# Side-chain changes in a minibinder against a VOC domain-containing protein

The target was a VOC domain-containing protein from Verrucomicrobiota.

Target sequence: MKPQFTSIPFFVYPVRDMARAKAFYGGVLGLEQGHQWEDKWAEYNVGETTLALSTVMDNAQLGAKAGAVALETDEFEETVAYLKGNGVKFALEPVDTGVCKFARFEDPDGNHLVLHKKHPSTPG

Starting binder sequence: GPAEELARKLDGVLKDYSEKMKKVFGSLDGMYKLFKETAAEGTKVYEEAVKEHGDSKELQDAFRNFAVNLFIYHSVMMWHYFREHN

A model of the two together, with the target as the first chain:
């Protein structure tokens, strides 16, 4: 049975200059700014999706275009098995971070995708 | 071969990062410092492989995979930070 994806919780793009990027995403595109930490991390909200920008390392330092989309699933292990059964190779095998499970794979053109399952939140 | 050996060493660097990240999660400065230290360690491991074997596309690809994995892991943790701590 094909995987069911419930949301795109975030995209992340490396950027070289946060002020320049904010002028584009906040200024030119008019996106609503969310959280920010100094010039290192900035979030823009598009519906319930976060478009995140990071200066921690840029594409030149990475030697690649390292932007990625996260795809949320409730069925993480089943989705990993399905993707492997369809010939998808994981560039990062599943990890449990303590707050989520995730893995990284690529589409046929080398674009980065993150398979993601958030750990259940404790009810308040 | 040399590229597989480098990939194994870099997987170890990333595994160590993963365990340390659990300890620093909750501190933006701690997470950033850990990223920088891990990137430096991965760079050192790559440079040692180049010194021993000569550079190649295969060594560069192994290092690039590590660098992208580290960037994305850090980014996943940054996104979660702002869900968990704000």
């Amino acid at each position: 049975m094909k995987p069911q994806f419930t949301s795109i919780p975030f995209f992340v793009y490396p950027v070289r200059d946060m002020a320049r990027a904010k002028a584009f995403y906040g200024g030119v595109l008019g996106l609503e700014q969310g959280h920010q930490w100094e010039d290192k991390w900035a979030e823009y909200n598009v519906g319930e999706t976060t478009l995140a920008l990071s200066t921690v390392m840029d594409n030149a330092q990475l030697g690649a275009k390292a932007g990625a989309v996260a795809l949320e699933t409730d069925e993480f292990e089943e989705t990993v098995a399905y993707l492997k059964g369809n010939g998808v190779k994981f560039a990062l095998e599943p990890v449990d971070t303590g707050v989520c499970k995730f893995a990284r794979f690529e589409d046929p053109d080398g674009n980065h995708l993150v398979l993601h399952k958030k750990h259940p939140s404790t009810p308040g | 071969g040399p590229a597989e050996e480098l990939a194994r060493k870099l997987d170890g660097v990333l595994k160590d990062y993963s365990e340390k990240m659990k300890k620093v999660f909750g501190s933006l400065d701690g997470m950033y410092k850990l990223f920088k230290e891990t990137a430096a360690e991965g760079t050192k491991v790559y440079e040692e492989a180049v010194k021993e074997h000569g550079d190649s596309k295969e060594l560069q690809d192994a290092f690039r995979n590590f660098a992208v994995n580290l960037f994305i892991y850090h980014s996943v943790m940054m996104w979660h930070y702002f869900r968990e701590h704000n």

All structures and binding effects described here were computed, and none was measured.

## 1. D55E and M78V

Binder D55 lay in a loop without steady target contact, while M78, in helix 3, rested on target W41. Changing both gave a variant inferior by the score. E55 remained uninvolved and V78 still met W41, but binder K36 lost its hydrogen bond to the target's V56 backbone. Short, branched valine may suit this helical site less well, though neither change was tested alone.

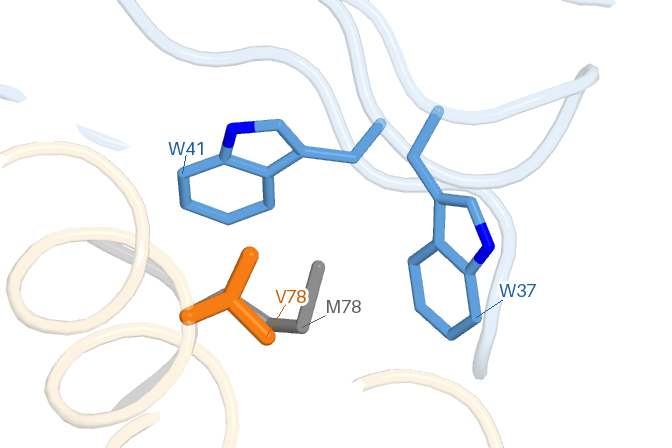
M78V beside target W37 and W41, with the old side chain in gray, the new one in orange and target residues in blue. Only one of the repeated predictions is pictured each time, with dashes for its possible hydrogen bonds; the description keeps to bonds found in a majority of the models.

## 2. V68I

V68, in helix 3, lay against target R104 and H112. With isoleucine there, the binder was predicted to bind more tightly, and this became the baseline. I68 kept both neighbors and also reached target A66, so its extra carbon probably filled spare room.

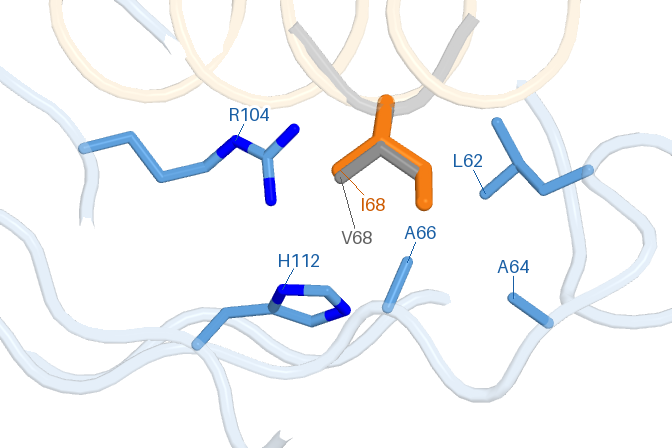
V68I with target A66, R104 and H112.

## 3. V76D

In helix 3, V76 touched the rings of target F10 and F102. The aspartate variant was predicted to bind more weakly and was dropped. D76 gained a hydrogen bond to target H116, which probably did not repay the cost of stripping water from a charge placed among aromatic rings.

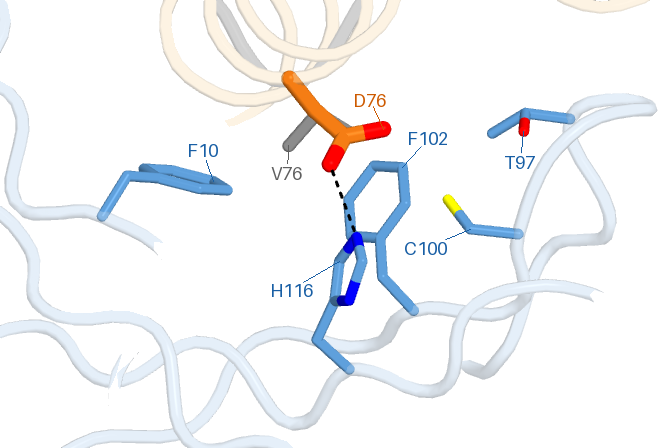
V76D with target F10, F102 and H116.

## 4. A67L and S75A

Both positions were in helix 3, where A67 only grazed target L62 and S75 sat against target V12 and W41. The pair of changes proved superior by the score and was carried forward. L67 settled against target M57 and L62, while A75 kept the serine's neighbors. Added hydrophobic contact, removal of a hydroxyl from nonpolar surroundings, or both could explain the gain.

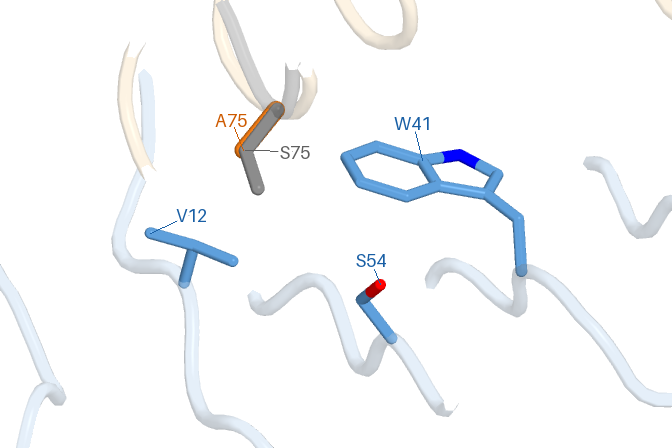
S75A with target V12, W41 and S54.

## 5. K44R

K44, in helix 2, had no lasting contact with the target. Arginine left the score essentially unchanged, and the baseline stood. R44 found no partner either, as might be expected of a like-for-like exchange away from the interface.

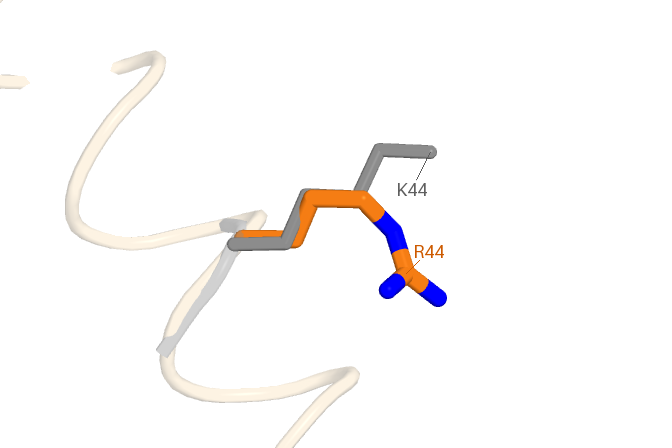
K44R, with no target residue near enough to draw.

## 6. N69G and I72F

In helix 3, N69 hydrogen-bonded to target R104 and the A91 backbone and touched L92. I72 lay against target A68 and R104. This variant was predicted to bind far more weakly and was discarded. G69 made no steady contact, F72 met target V12 instead, and binder N65 also lost its bonds to A91 and R104. The loss of this polar network probably mattered, but glycine's flexibility and phenylalanine's bulk could each have contributed.

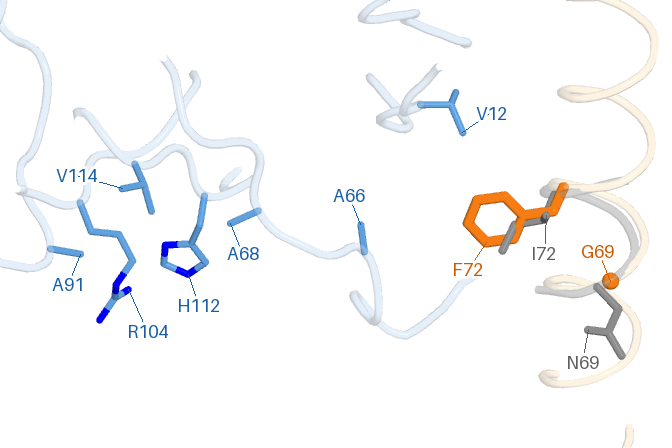
N69G and I72F with target V12, A68, A91 and R104.

## 7. N65W

N65, also in helix 3, formed hydrogen bonds with target R104 and the A91 backbone. By the score, tryptophan was inferior, so asparagine stayed. W65 leaned on target K89 and A91 without those bonds, suggesting that a larger contact surface could not replace a well-placed amide.

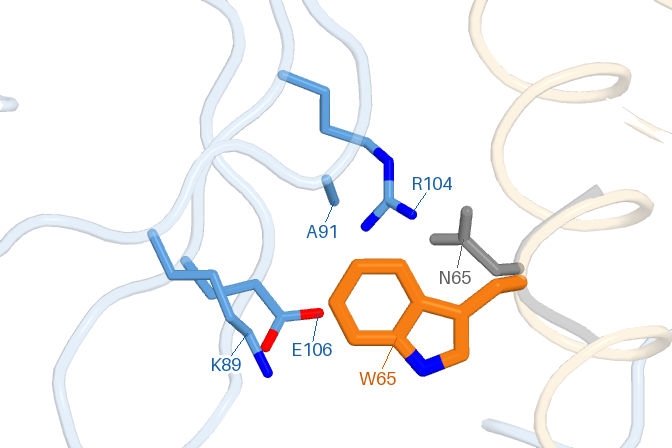
N65W with target K89, A91 and R104.

## 8. Y73F

The helix 3 residue Y73 lay across target V95, T97 and F102. Predicted binding was about the same with phenylalanine, and the baseline was kept. F73 touched the same residues, so the hydroxyl apparently added little.

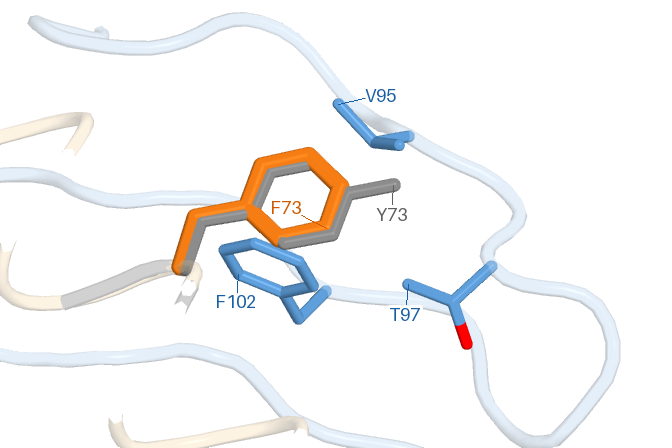
Y73F with target V95, T97 and F102.

## 9. H74Y

H74, in helix 3, contacted target V56. The tyrosine variant was predicted to bind more tightly and became the new baseline. Y74 still rested on V56. Elsewhere, binder K36 hydrogen-bonded to the V56 backbone and binder M78 reached target W37, while binder I72 lost contact with target A68 and R104. The larger ring may have seated this region better, although its own partner did not change.

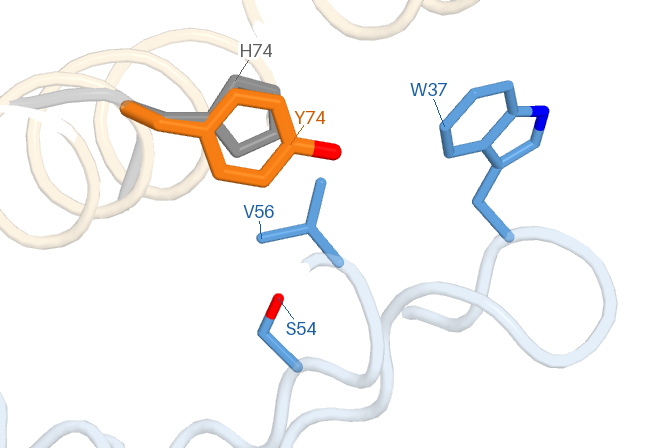
H74Y with target W37, S54 and V56.

## 10. Y74W and W79Y

Y74 touched target V56. Farther along helix 3, W79 lay against target P9, F10 and T50 and hydrogen-bonded to T50. Exchanging the two ring types was inferior by the score, and neither change was kept. W74 gained a hydrogen bond to target S54, while Y79 kept its neighbors but lost the bond to T50. Binder K36 also lost its bond to V56, and binder L67 left target L62. Either ring may have fitted less well.

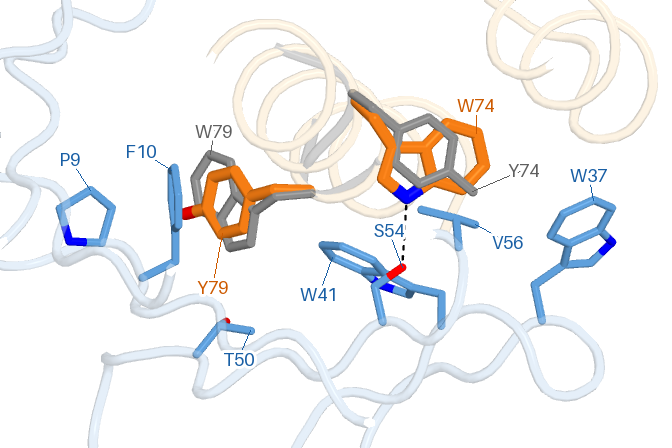
Y74W and W79Y with target P9, F10, T50, S54 and V56.

## 11. F35H

From helix 2, F35 pressed against target V56 and M57. Histidine was predicted to make binding much weaker and was rejected. The new side chain touched the same residues, so the contacts alone did not explain the drop. A smaller, more polar ring probably suited this greasy patch poorly.

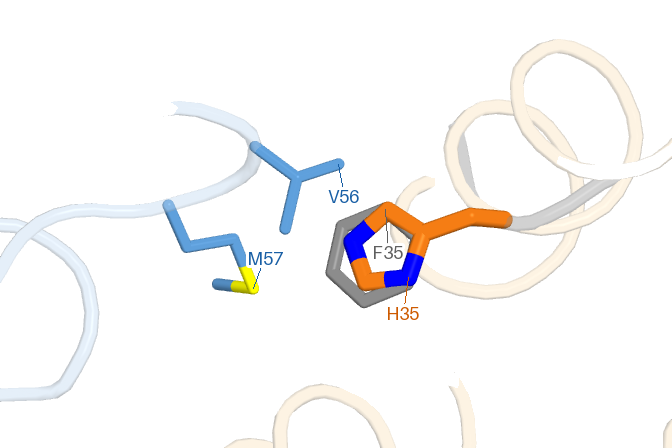
F35H with target V56 and M57.

## 12. F71Q

F71, in the middle of helix 3, was surrounded by target V12, P14, S54, V56 and L62. The glutamine variant was far inferior by the score, and the baseline remained. Q71 could not be placed with confidence, leaving its contacts unknown. A flexible polar side chain had likely removed a central hydrophobic anchor.

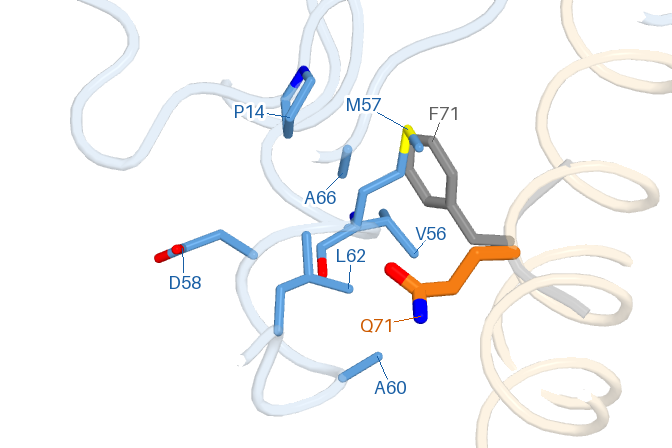
F71Q with target P14, V56 and L62.

## 13. W79M

This time W79, with its contacts to target P9, F10 and T50, was changed alone. The variant was predicted to bind more weakly and was set aside. M79 touched target F10, W41 and T50 but lost P9 and the T50 hydrogen bond. Binder R83 also traded its salt bridge with target E43 for a bond to the P9 backbone. Both variants at this position lacked the bond from residue 79 to T50, suggesting that tryptophan's ring NH mattered alongside its size.

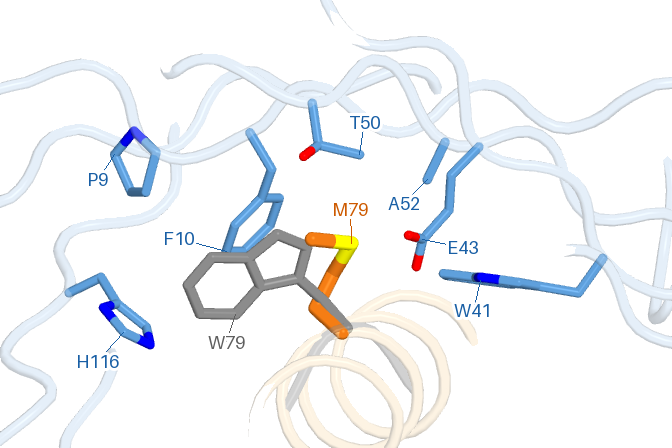
W79M with target P9, F10, W41 and T50.

## 14. F82L

Near the end of helix 3, F82 lay against target H35, W41 and E43. Leucine was markedly inferior by the score and was not adopted. L82 kept H35 and W41, adding a hydrogen bond to H35 through its backbone, but no longer reached E43. Farther away, binder R64 lost its hold on target G63 and A64. Leucine's branched shape may have covered the site poorly and shifted the helix.

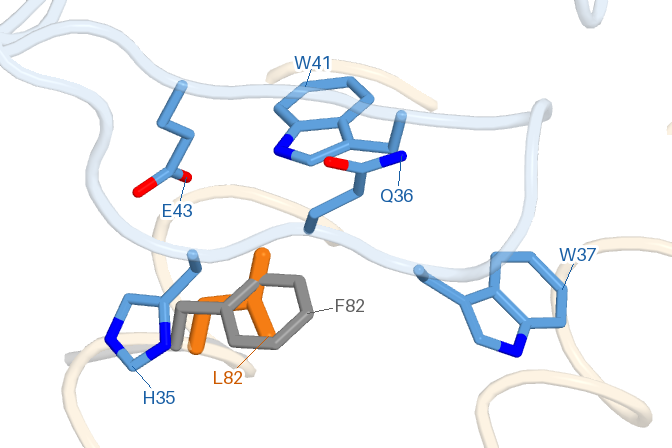
F82L with target H35, W41 and E43.

## 15. E84R

E84, late in helix 3, only brushed target V99. Reversing its charge made little difference to predicted binding, so the baseline held. R84 rested on V99, but this peripheral contact apparently counted for little.

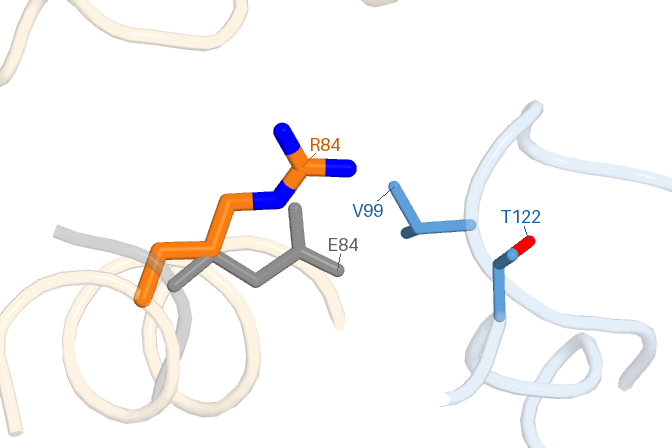
E84R with target V99 and T122.

## 16. F82M

F82, the neighbor of target H35, W41 and E43, was next changed to methionine. The variant was level with the baseline by the score and did not replace it. M82 made the same backbone bond as leucine but also kept contact with E43. Reach and shape therefore seemed more important here than an aromatic ring.

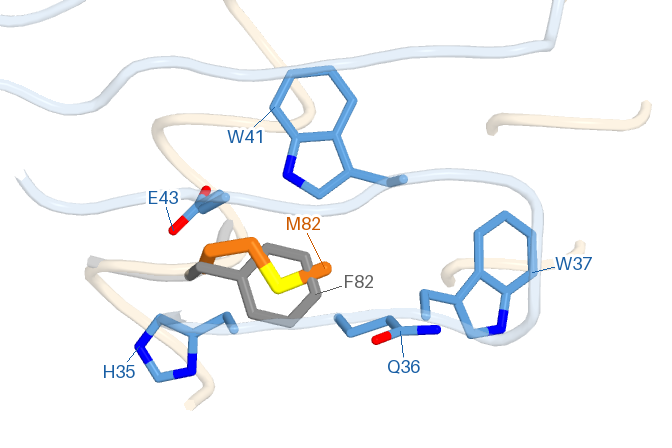
F82M with target H35, W41 and E43.

## 17. Y73H

Y73, lying on target V95, T97 and F102, was changed to histidine. Predicted binding hardly moved, and tyrosine was retained. H73 touched only F102. Together with Y73F, this suggested that a ring beside F102 was sufficient.

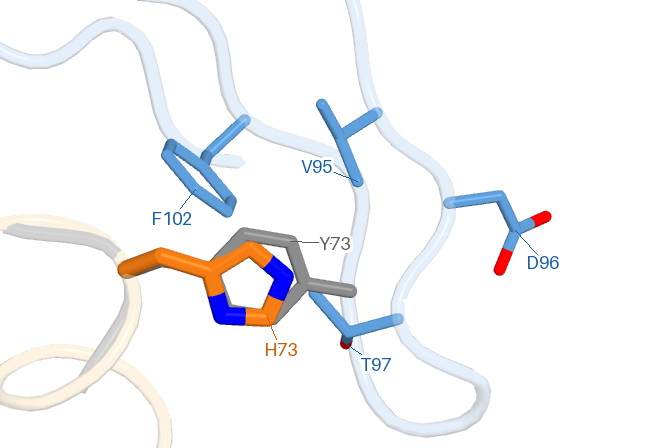
Y73H with target V95, T97 and F102.

## The final design

The best design came from variant 9 and carried A67L, V68I, H74Y and S75A. It was predicted to bind far more tightly than the starting binder, with a confidently modelled interface.

Final sequence: GPAEELARKLDGVLKDYSEKMKKVFGSLDGMYKLFKETAAEGTKVYEEAVKEHGDSKELQDAFRNFLINLFIYYAVMMWHYFREHN

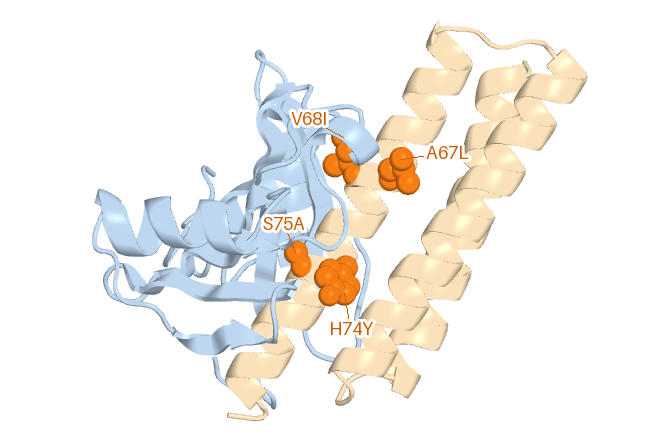
The final complex, with the target in pale blue, the binder in pale orange and the side chains that differ from the start as orange spheres.

## What this target wants from a binder

The predictions favored a largely nonpolar face on helix 3, supported by helix 2. Binder F71 and F35 covered the hydrophobic region around target V56, W79 combined bulk with a hydrogen bond to target T50, and position 82 accepted phenylalanine or methionine beside target H35, W41 and E43. Modelled gains came from isoleucine at 68, tyrosine at 74, and leucine at 67 together with alanine at 75.

The predictions also favored keeping binder N65, and probably N69, hydrogen-bonded to target R104 and the A91 backbone. Position 73 tolerated each ring tried, and the changes at 44 and 84 mattered little.

They argued against polar replacements at 35 and 71, a negative charge at 76, tryptophan at 65, methionine at 79 and leucine at 82. A new hydrogen bond did not ensure tighter predicted binding when it came with a misplaced charge or lost packing.